# Designing a minibinder against ribosomal protein uL22

The target is uL22, a protein of the bacterial large ribosomal subunit. The site spans one face of a helix, the strands beside it and a nearby loop.

Target sequence: MIAKAKAFFVRISPYKLRLVADLVRGKNAEEALRTIPFVNKKGAKIVGEVLKSAIANAMNEGDASLHEDELFISRIIVDGGPTMARFKAGAQGRVKPFKHRTSHICIELDRKKN

Starting binder, 82 residues: SVEFFVPIREGLPRERVEAIVEEAVRGHPRISYRARFEPEKGRWYEQITVRIEPDDSPDEAAELIRQGREIAEEVARRIRQQ

A model of the two together, with the target as the first chain:
């Protein structure tokens, strides 16, 4: 593992976020970044931004021999976070209960070897 | 929340590092920072934390992550230039 990035408490269900994670697992990081903007699913922006953060963490280490195009997504994990009970205004001043699911996501990057 | 880690060059005064980070953060209400030692790497980092709250929409969270990443990259660049 060269670098990783995590985001906690993002407001999207683990199921929906895993759909996007599955599309990019194991792929070259730059290739995944090029395809994510065309993924029409909730969570694509989150996966894209966390992936960019993992790449930035790798590049911020300052290893001059490391090239961004050598990175691949070696591991991507989506865990369930807390479910938040919320209320919103309904008709005629009533309140309606609803729930927000949250997720935690971790993306790990590694360097490809020849 | 999302955390970013920028290695601190050995030999830079703490005041200089803090000035760089404070200037890059520019008082952003969701961003905090502190020095953090990482035992596995045996070196100091500036940890930059972007607060994401459960009520933030996914689009708002994505934008905050982008902002934090750009600040961390700016800090890393400026530290390397010292």
């Amino acid at each position: 593992m060269i670098a990783k990035a995590k985001a906690f408490f993002v407001r999207i269900s683990p199921y929906k976020l895993r759909l996007v994670a599955d599309l990019v697992r194991g792929k070259n990081a730059e290739e995944a970044l090029r395809t994510i903007p065309f993924v029409n699913k909730k969570g694509a922006k989150i996966v894209g931004e966390v992936l960019k953060s993992a790449i930035a963490n790798a590049m911020n280490e300052g290893d001059a021999s490391l090239h961004e195009d050598e990175l691949f997504i070696s591991r991507i994990i989506v865990d369930g976070g807390p479910t938040m009970a919320r209320f919103k205004a309904g008709a005629q001043g009533r309140v309606k209960p609803f729930k927000h699911r949250t997720s935690h996501i971790c993306i790990e990057l590694d360097r490809k070897k020849n | 929340s999302v955390e970013f880690f920028v290695p601190i060059r050995e030999g830079l005064p703490r005041e200089r590092v803090e000035a760089i980070v404070e200037e890059a953060v520019r008082g952003h209400p969701r961003i905090s920072y502190r020095a953090r030692f990482e035992p596995e790497k045996g070196r100091w980092y500036e940890q930059i934390t972007v607060r994401i709250e459960p009520d933030d929409s996914p689009d708002e969270a994505a934008e905050l992550i982008r902002q934090g990443r750009e600040i961390a990259e700016e800090v890393a660049r400026r530290i390397r230039q010292q």

All structures and binding outcomes here come from prediction, not experiment. Each candidate carries one or more swaps in the binder and is compared with the template, the best design so far.

At the outset, the binder's first strand pairs with the target's backbone at Phe8, and its second helix lies along the target helix from Lys45 to Asn60. Binder Lys41, Arg43 and Tyr45 gather around target Glu61, while the loop carrying binder Pro54 and Asp55 meets target Phe9, Arg11, Met84 and Arg86.

## The second helix and the loop before it

The first candidate is Asp56→Val/Arg80→Ser. Loop residue Asp56 grazes target Arg11, and Arg80, late in the second helix, grazes target Met59 and Asn60. The candidate ranks far lower, with no reliable docking. Such light contacts do not explain the loss, though Asp56 may help shape the loop.

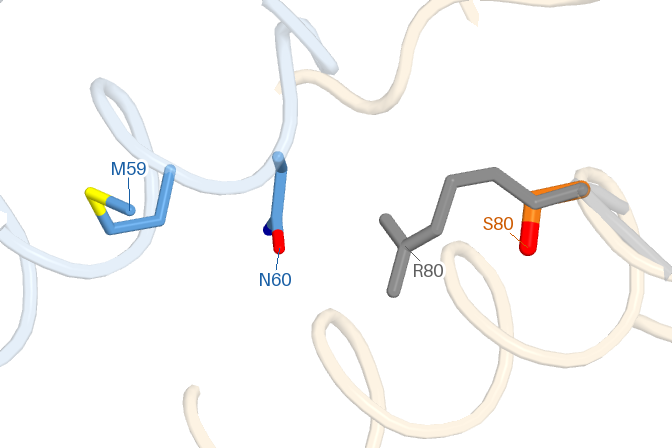
Arg80→Ser, laid onto the template's pose near target Met59 and Asn60, with the old side chain gray, the new one orange and target residues blue. These views use one predicted model apiece and draw its polar contacts as dashes; some don't hold up in repeat predictions, and the text doesn't count them.

Asp55→Glu/Ala62→Met changes an aspartate that hydrogen-bonds through the backbone to target Arg11 and forms a salt bridge with target Arg86, along with a helix alanine resting against target Lys45. The predicted effect is negative. Met62 reaches target Lys45, Ile46 and Glu49, while Glu55 keeps the backbone bond but loses the bridge. The added contact may not repay that loss, or methionine may crowd the helices.

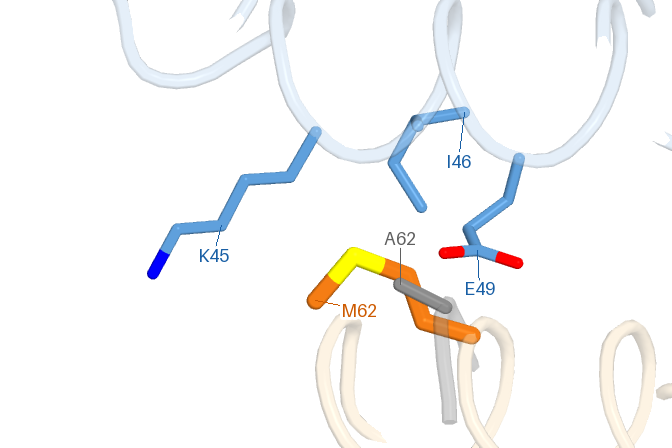
Ala62→Met with target Lys45, Ile46 and Glu49.

Ala62→Asp alone replaces the methyl group beside target Lys45 with a carboxylate. It is predicted to destabilize the complex severely, and no dependable pose emerges. Although the lysine might seem a good partner, target Ile46 and Glu49 are also close. Aspartate probably sheds water only to face a hydrophobic group and a like charge, and it is a poor helix former besides.

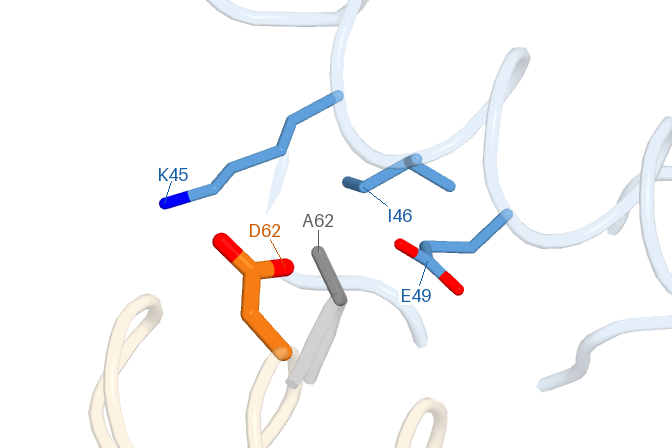
Ala62→Asp with target Lys45, Ile46 and Glu49.

Ala62→Gly/Arg66→Ser shortens the same alanine and, one turn along, an arginine lying against target Glu49. This candidate ranks lower. Gly62 only skims target Lys45, Ile46 and Glu49, and Ser66 hardly reaches that glutamate. Thinner packing and a more flexible helix are both plausible causes.

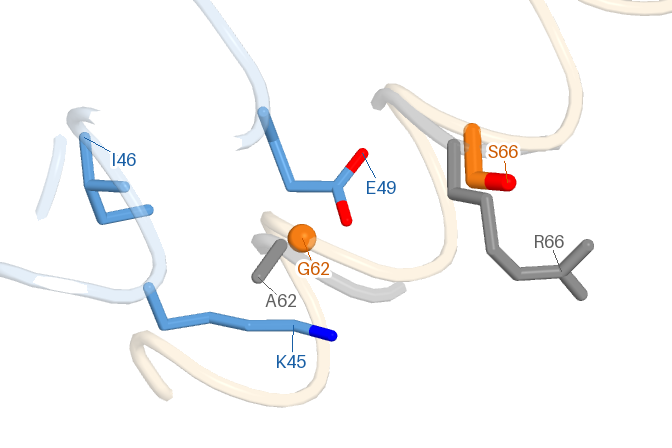
Ala62→Gly/Arg66→Ser with target Lys45, Ile46 and Glu49.

Tyr45→Phe/Ala62→Asp/Arg66→Gly revisits both helix positions and removes the hydroxyl from a third-strand tyrosine that hydrogen-bonds to target Glu61. Predicted binding is much weaker, and the binder finds no settled placement. Asp62 did comparable harm alone, so little can be learned about the other swaps.

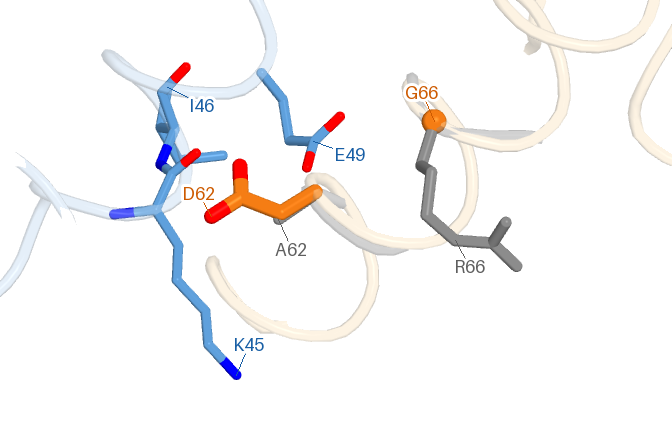
Ala62→Asp/Arg66→Gly, laid onto the template's pose near target Lys45, Ile46 and Glu49.

## The first strand and the helix face

Phe4→Asn/Glu22→Arg/Pro58→Ile alters three regions. First-strand Phe4 lies against target Ser53, first-helix Glu22 has no lasting target contact, and Pro58, early in the second helix, leans on target Arg11. The candidate ranks higher and becomes the template. Ile58 nestles among target Ile12, Lys42 and Ile46, Asn4 brushes target Ser53 and Asn57, and Arg22 stays clear. Binder Lys41 also gains a hydrogen bond to the backbone of target Ile2. A branched hydrocarbon filling a hydrophobic patch is an attractive explanation, but the three swaps share the credit.

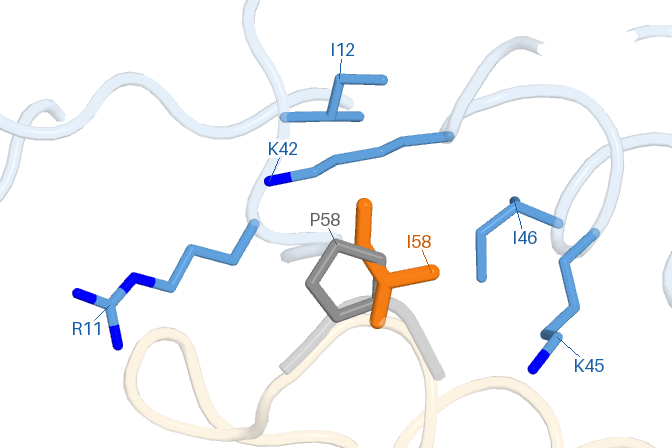
Pro58→Ile with target Arg11, Ile12, Lys42, Lys45 and Ile46.

Next comes Phe5→Tyr/Arg69→Lys. First-strand Phe5 makes a backbone hydrogen bond to target Asn57. Mid-helix Arg69 forms a salt bridge with target Glu49 and lies across target Lys52, Ser53 and Ala56, despite Lys52's like charge. The predicted effect is strongly negative. Lys69 keeps the packing but not the bridge, and Tyr5 only brushes target Asn57 and Asn60. Binder Tyr45 also loses target Glu61, and binder Lys41 loses target Ile2. Lysine may lack the reach and broad bonding group that arginine uses here.

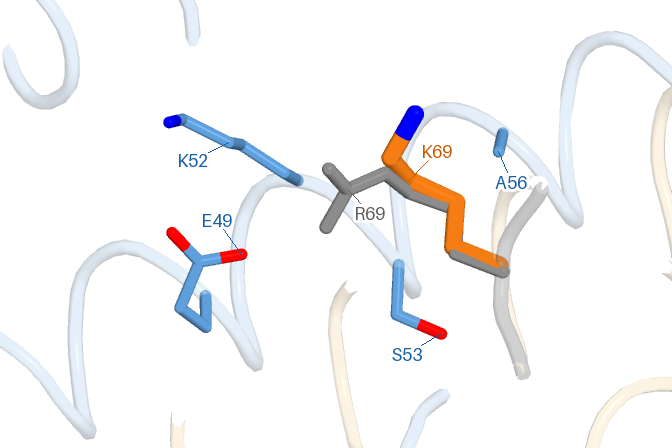
Arg69→Lys with target Glu49, Lys52, Ser53 and Ala56.

## The binder's loops

Asn4→His/Asp55→Ser/Arg80→Glu replaces the aspartate paired with target Arg86 and two light contacts: Asn4 near target Ser53 and Asn57, and Arg80 near target Asn60. The candidate is predicted to bind far more weakly. His4 settles against target Ser53, Glu80 has no steady partner, and Ser55 merely grazes target Arg11. Losing the charge at 55 is a likely contributor, though distant contacts also go, including binder Arg43's salt bridge with target Glu61.

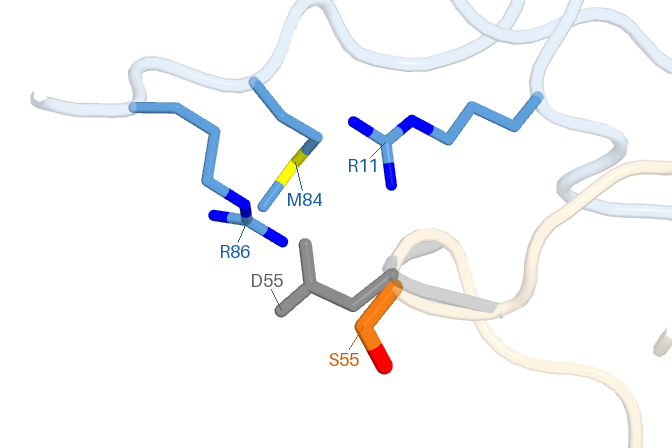
Asp55→Ser with target Arg11, Met84 and Arg86.

Glu40→Leu/Asp55→Trp exchanges two loop acids for hydrophobic residues. Glu40 just reaches target Met1, and Asp55 bridges to target Arg86. The ranking falls steeply, with no credible pose to inspect. Tryptophan cannot form the bridge and may be too bulky. Glutamate, serine and tryptophan at 55 all accompany losses, which suggests a need for a short acid, although none is tested alone.

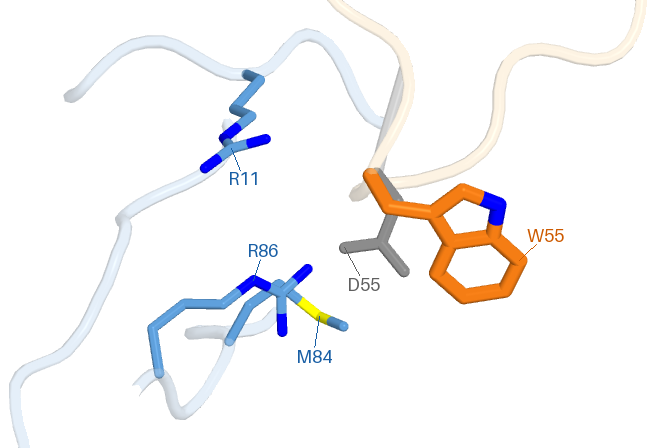
Asp55→Trp, laid onto the template's pose near target Arg11, Met84 and Arg86.

In Val6→Thr/Pro54→Ile/Arg69→Val, first-strand Val6 starts in faint contact with target Asn60, Pro54 sits against target Phe9 and Met84, and Arg69 holds target Glu49. The swaps are predicted to destabilize the complex greatly, leaving its arrangement uncertain. Valine cannot replace the salt bridge, and isoleucine lacks the ring that stiffens the loop, so either could be responsible.

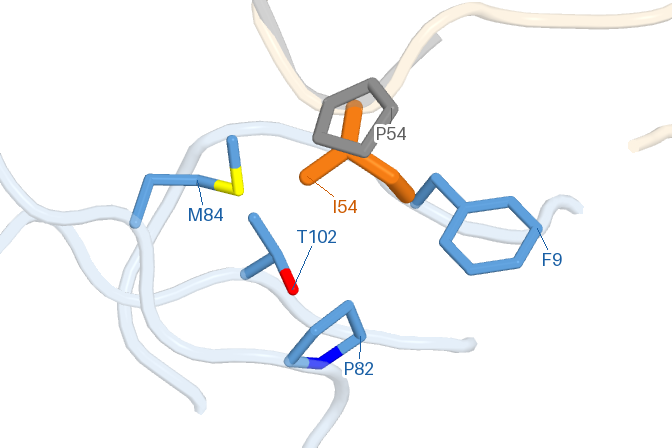
Pro54→Ile, laid onto the template's pose near target Phe9, Pro82, Met84 and Thr102.

Lys41→Trp/Ala62→Met/Ala76→Tyr introduces three large side chains. Loop residue Lys41 bonds to target Glu61 and the backbone of target Ile2, while the helix alanines touch target Lys45 and Asn60, respectively. This candidate ranks much lower and has no trustworthy docking. Tryptophan gives up the positive charge, and bulk in place of the alanines may push the helices apart.

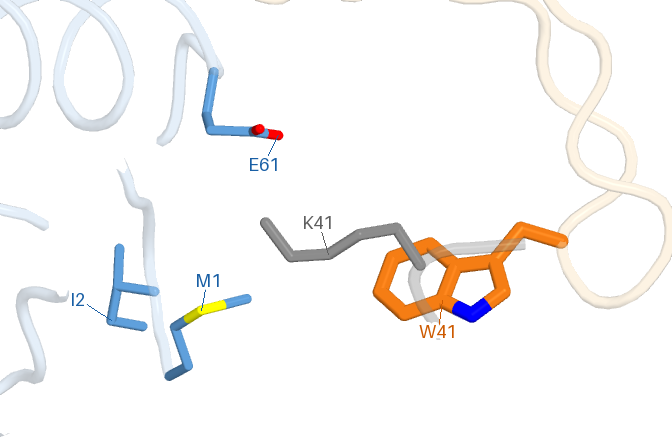
Lys41→Trp, laid onto the template's pose near target Met1, Ile2 and Glu61.

## Along the target helix and its neighboring strand

Phe5→Tyr/Glu73→Val changes the strand residue whose backbone bonds to target Asn57 and a second-helix glutamate resting on target Ala56. It is predicted to bind more tightly, and both swaps enter the template. Tyr5 lightly touches target Asn57 and Asn60, Val73 lightly touches target Ala56 and Asn60, and binder Val2 loosens from target Ala7. These contacts do not explain the gain, though removing a charge beside an alanine may help. Since Tyr5 is tolerated here, Lys69 looks the likelier cause of the earlier Phe5→Tyr/Arg69→Lys loss.

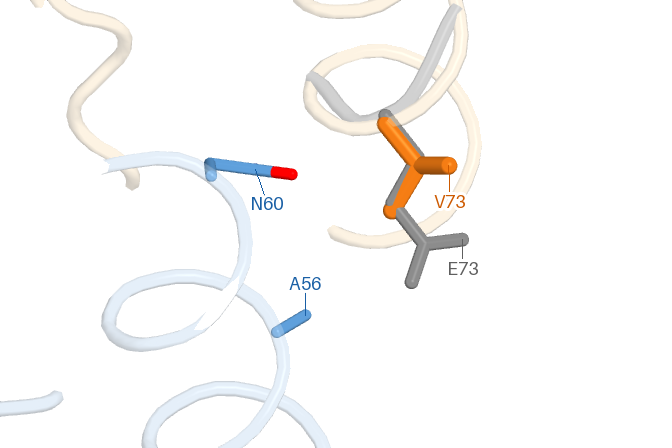
Glu73→Val with target Ala56 and Asn60.

Asn4→Phe/Tyr5→Phe/Ile58→Pro restores three starting residues. The strand pair makes light contacts around target Asn57, and Ile58 sits among target Ile12, Lys42 and Ile46. The predicted effect is large and negative. Phe4 returns to target Ser53, Phe5 stays in light contact, and Pro58 leaves the patch for target Arg11. Binder Asp55 also loses a hydrogen bond to target His100, and binder Ile65 parts from target Val50. This supports the value of Ile58 without isolating it.

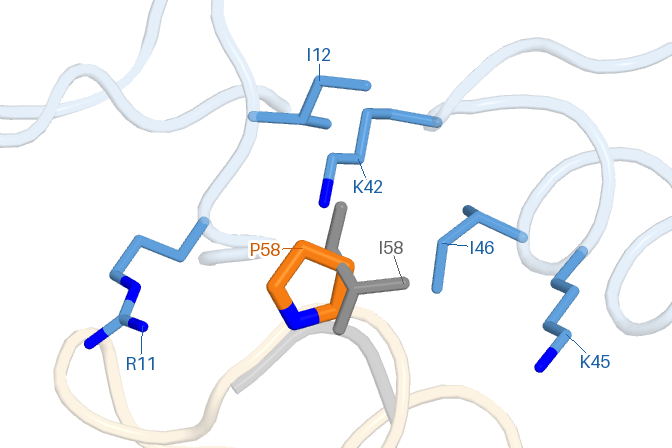
Ile58→Pro with target Arg11, Ile12, Lys42, Lys45 and Ile46.

Asp59→Ala removes a carboxylate, early in the second helix, that pairs with target Lys45. The candidate ranks lower. Ala59 makes no lasting target contact, and small gains along the binder's first strand do not compensate. With only one swap involved, the salt bridge very likely contributes.

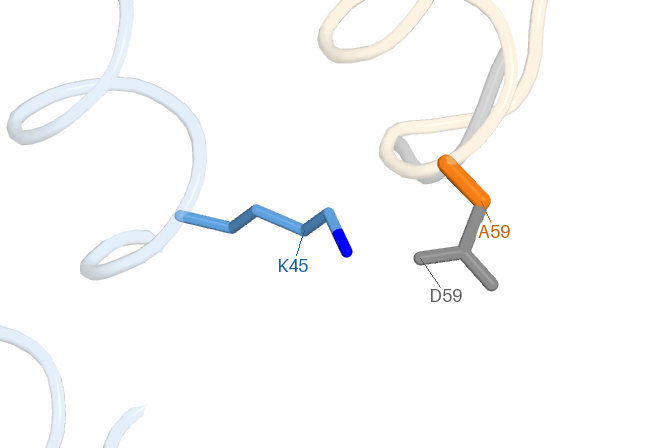
Asp59→Ala with target Lys45.

Arg43→Asn/Arg69→Lys replaces two arginines in salt bridges, third-strand Arg43 with target Glu61 and helix Arg69 with target Glu49. The complex is predicted to be far less stable, and no clear binding mode remains. Asparagine is short and neutral, and lysine at 69 has already failed to keep its bridge, so both ionic anchors are probably weakened.

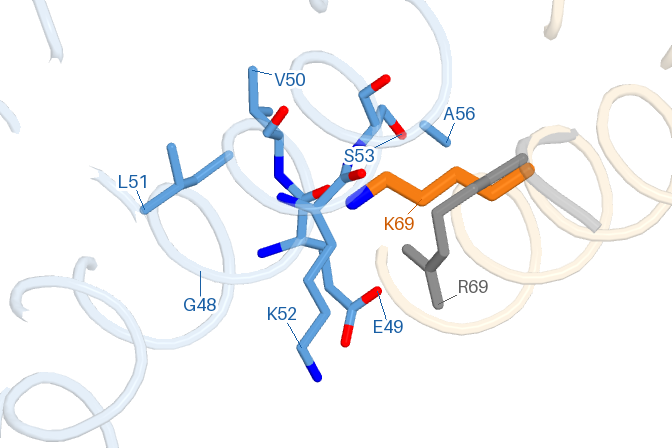
Arg69→Lys, laid onto the template's pose near target Glu49, Lys52, Ser53 and Ala56.

Val2→Ala trims a first-strand residue that only skims target Lys6 and Ala7. The predicted effect is positive, and the swap is kept. Ala2 fits against target Ala7, and binder Asn4 gains a hydrogen bond to target Asn57. The smaller side chain may let the strand settle closer.

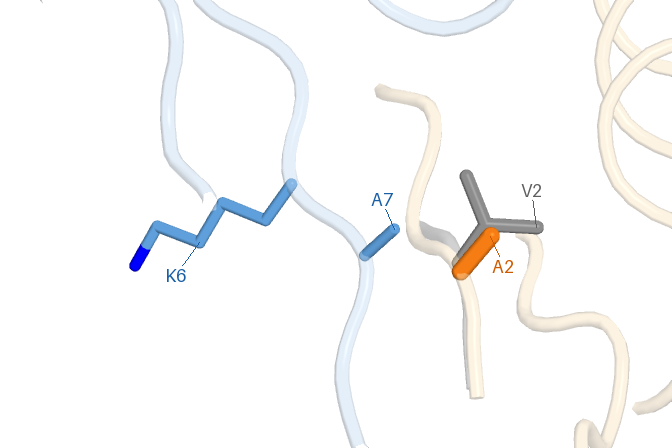
Val2→Ala with target Lys6 and Ala7.

## The resulting interface

The best design overall carries Val2→Ala/Phe4→Asn/Phe5→Tyr/Glu22→Arg/Pro58→Ile/Glu73→Val. It ranks far higher than the starting binder, and its interface is predicted with confidence.

Final sequence: SAENYVPIREGLPRERVEAIVREAVRGHPRISYRARFEPEKGRWYEQITVRIEPDDSIDEAAELIRQGREIAVEVARRIRQQ

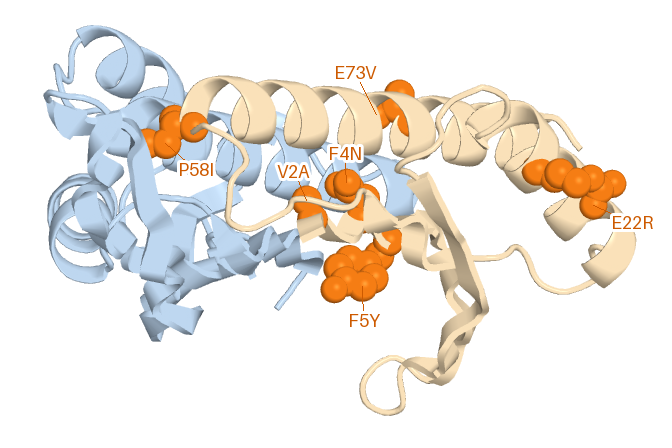
The whole final complex, with the target pale blue, the binder pale orange and side chains that differ from the start as orange spheres.

The predictions favor a binder that answers this target's charges with side chains of the right reach: Arg69 for target Glu49, Asp59 for target Lys45, Asp55 for target Arg86, and Lys41, Arg43 and Tyr45 around target Glu61. Of these, only Asp59 is tested alone.

They also favor close, modest packing. Binder Ile58 fills the patch at target Ile12 and Ile46, binder Pro54 meets target Phe9 and Met84, and alanine suits binder position 62. The first strand pairs with the target backbone at Lys6 and Phe8, and does best with a small residue at 2, alongside Asn4 bonded to target Asn57.

The clearest thing to avoid is aspartate at binder position 62. The predictions also discourage removing the acid at 59 and, on the evidence of combined swaps, replacing Asp55 or Arg69 even with similar residues, restoring proline at 58, or putting bulk where alanines meet the target helix.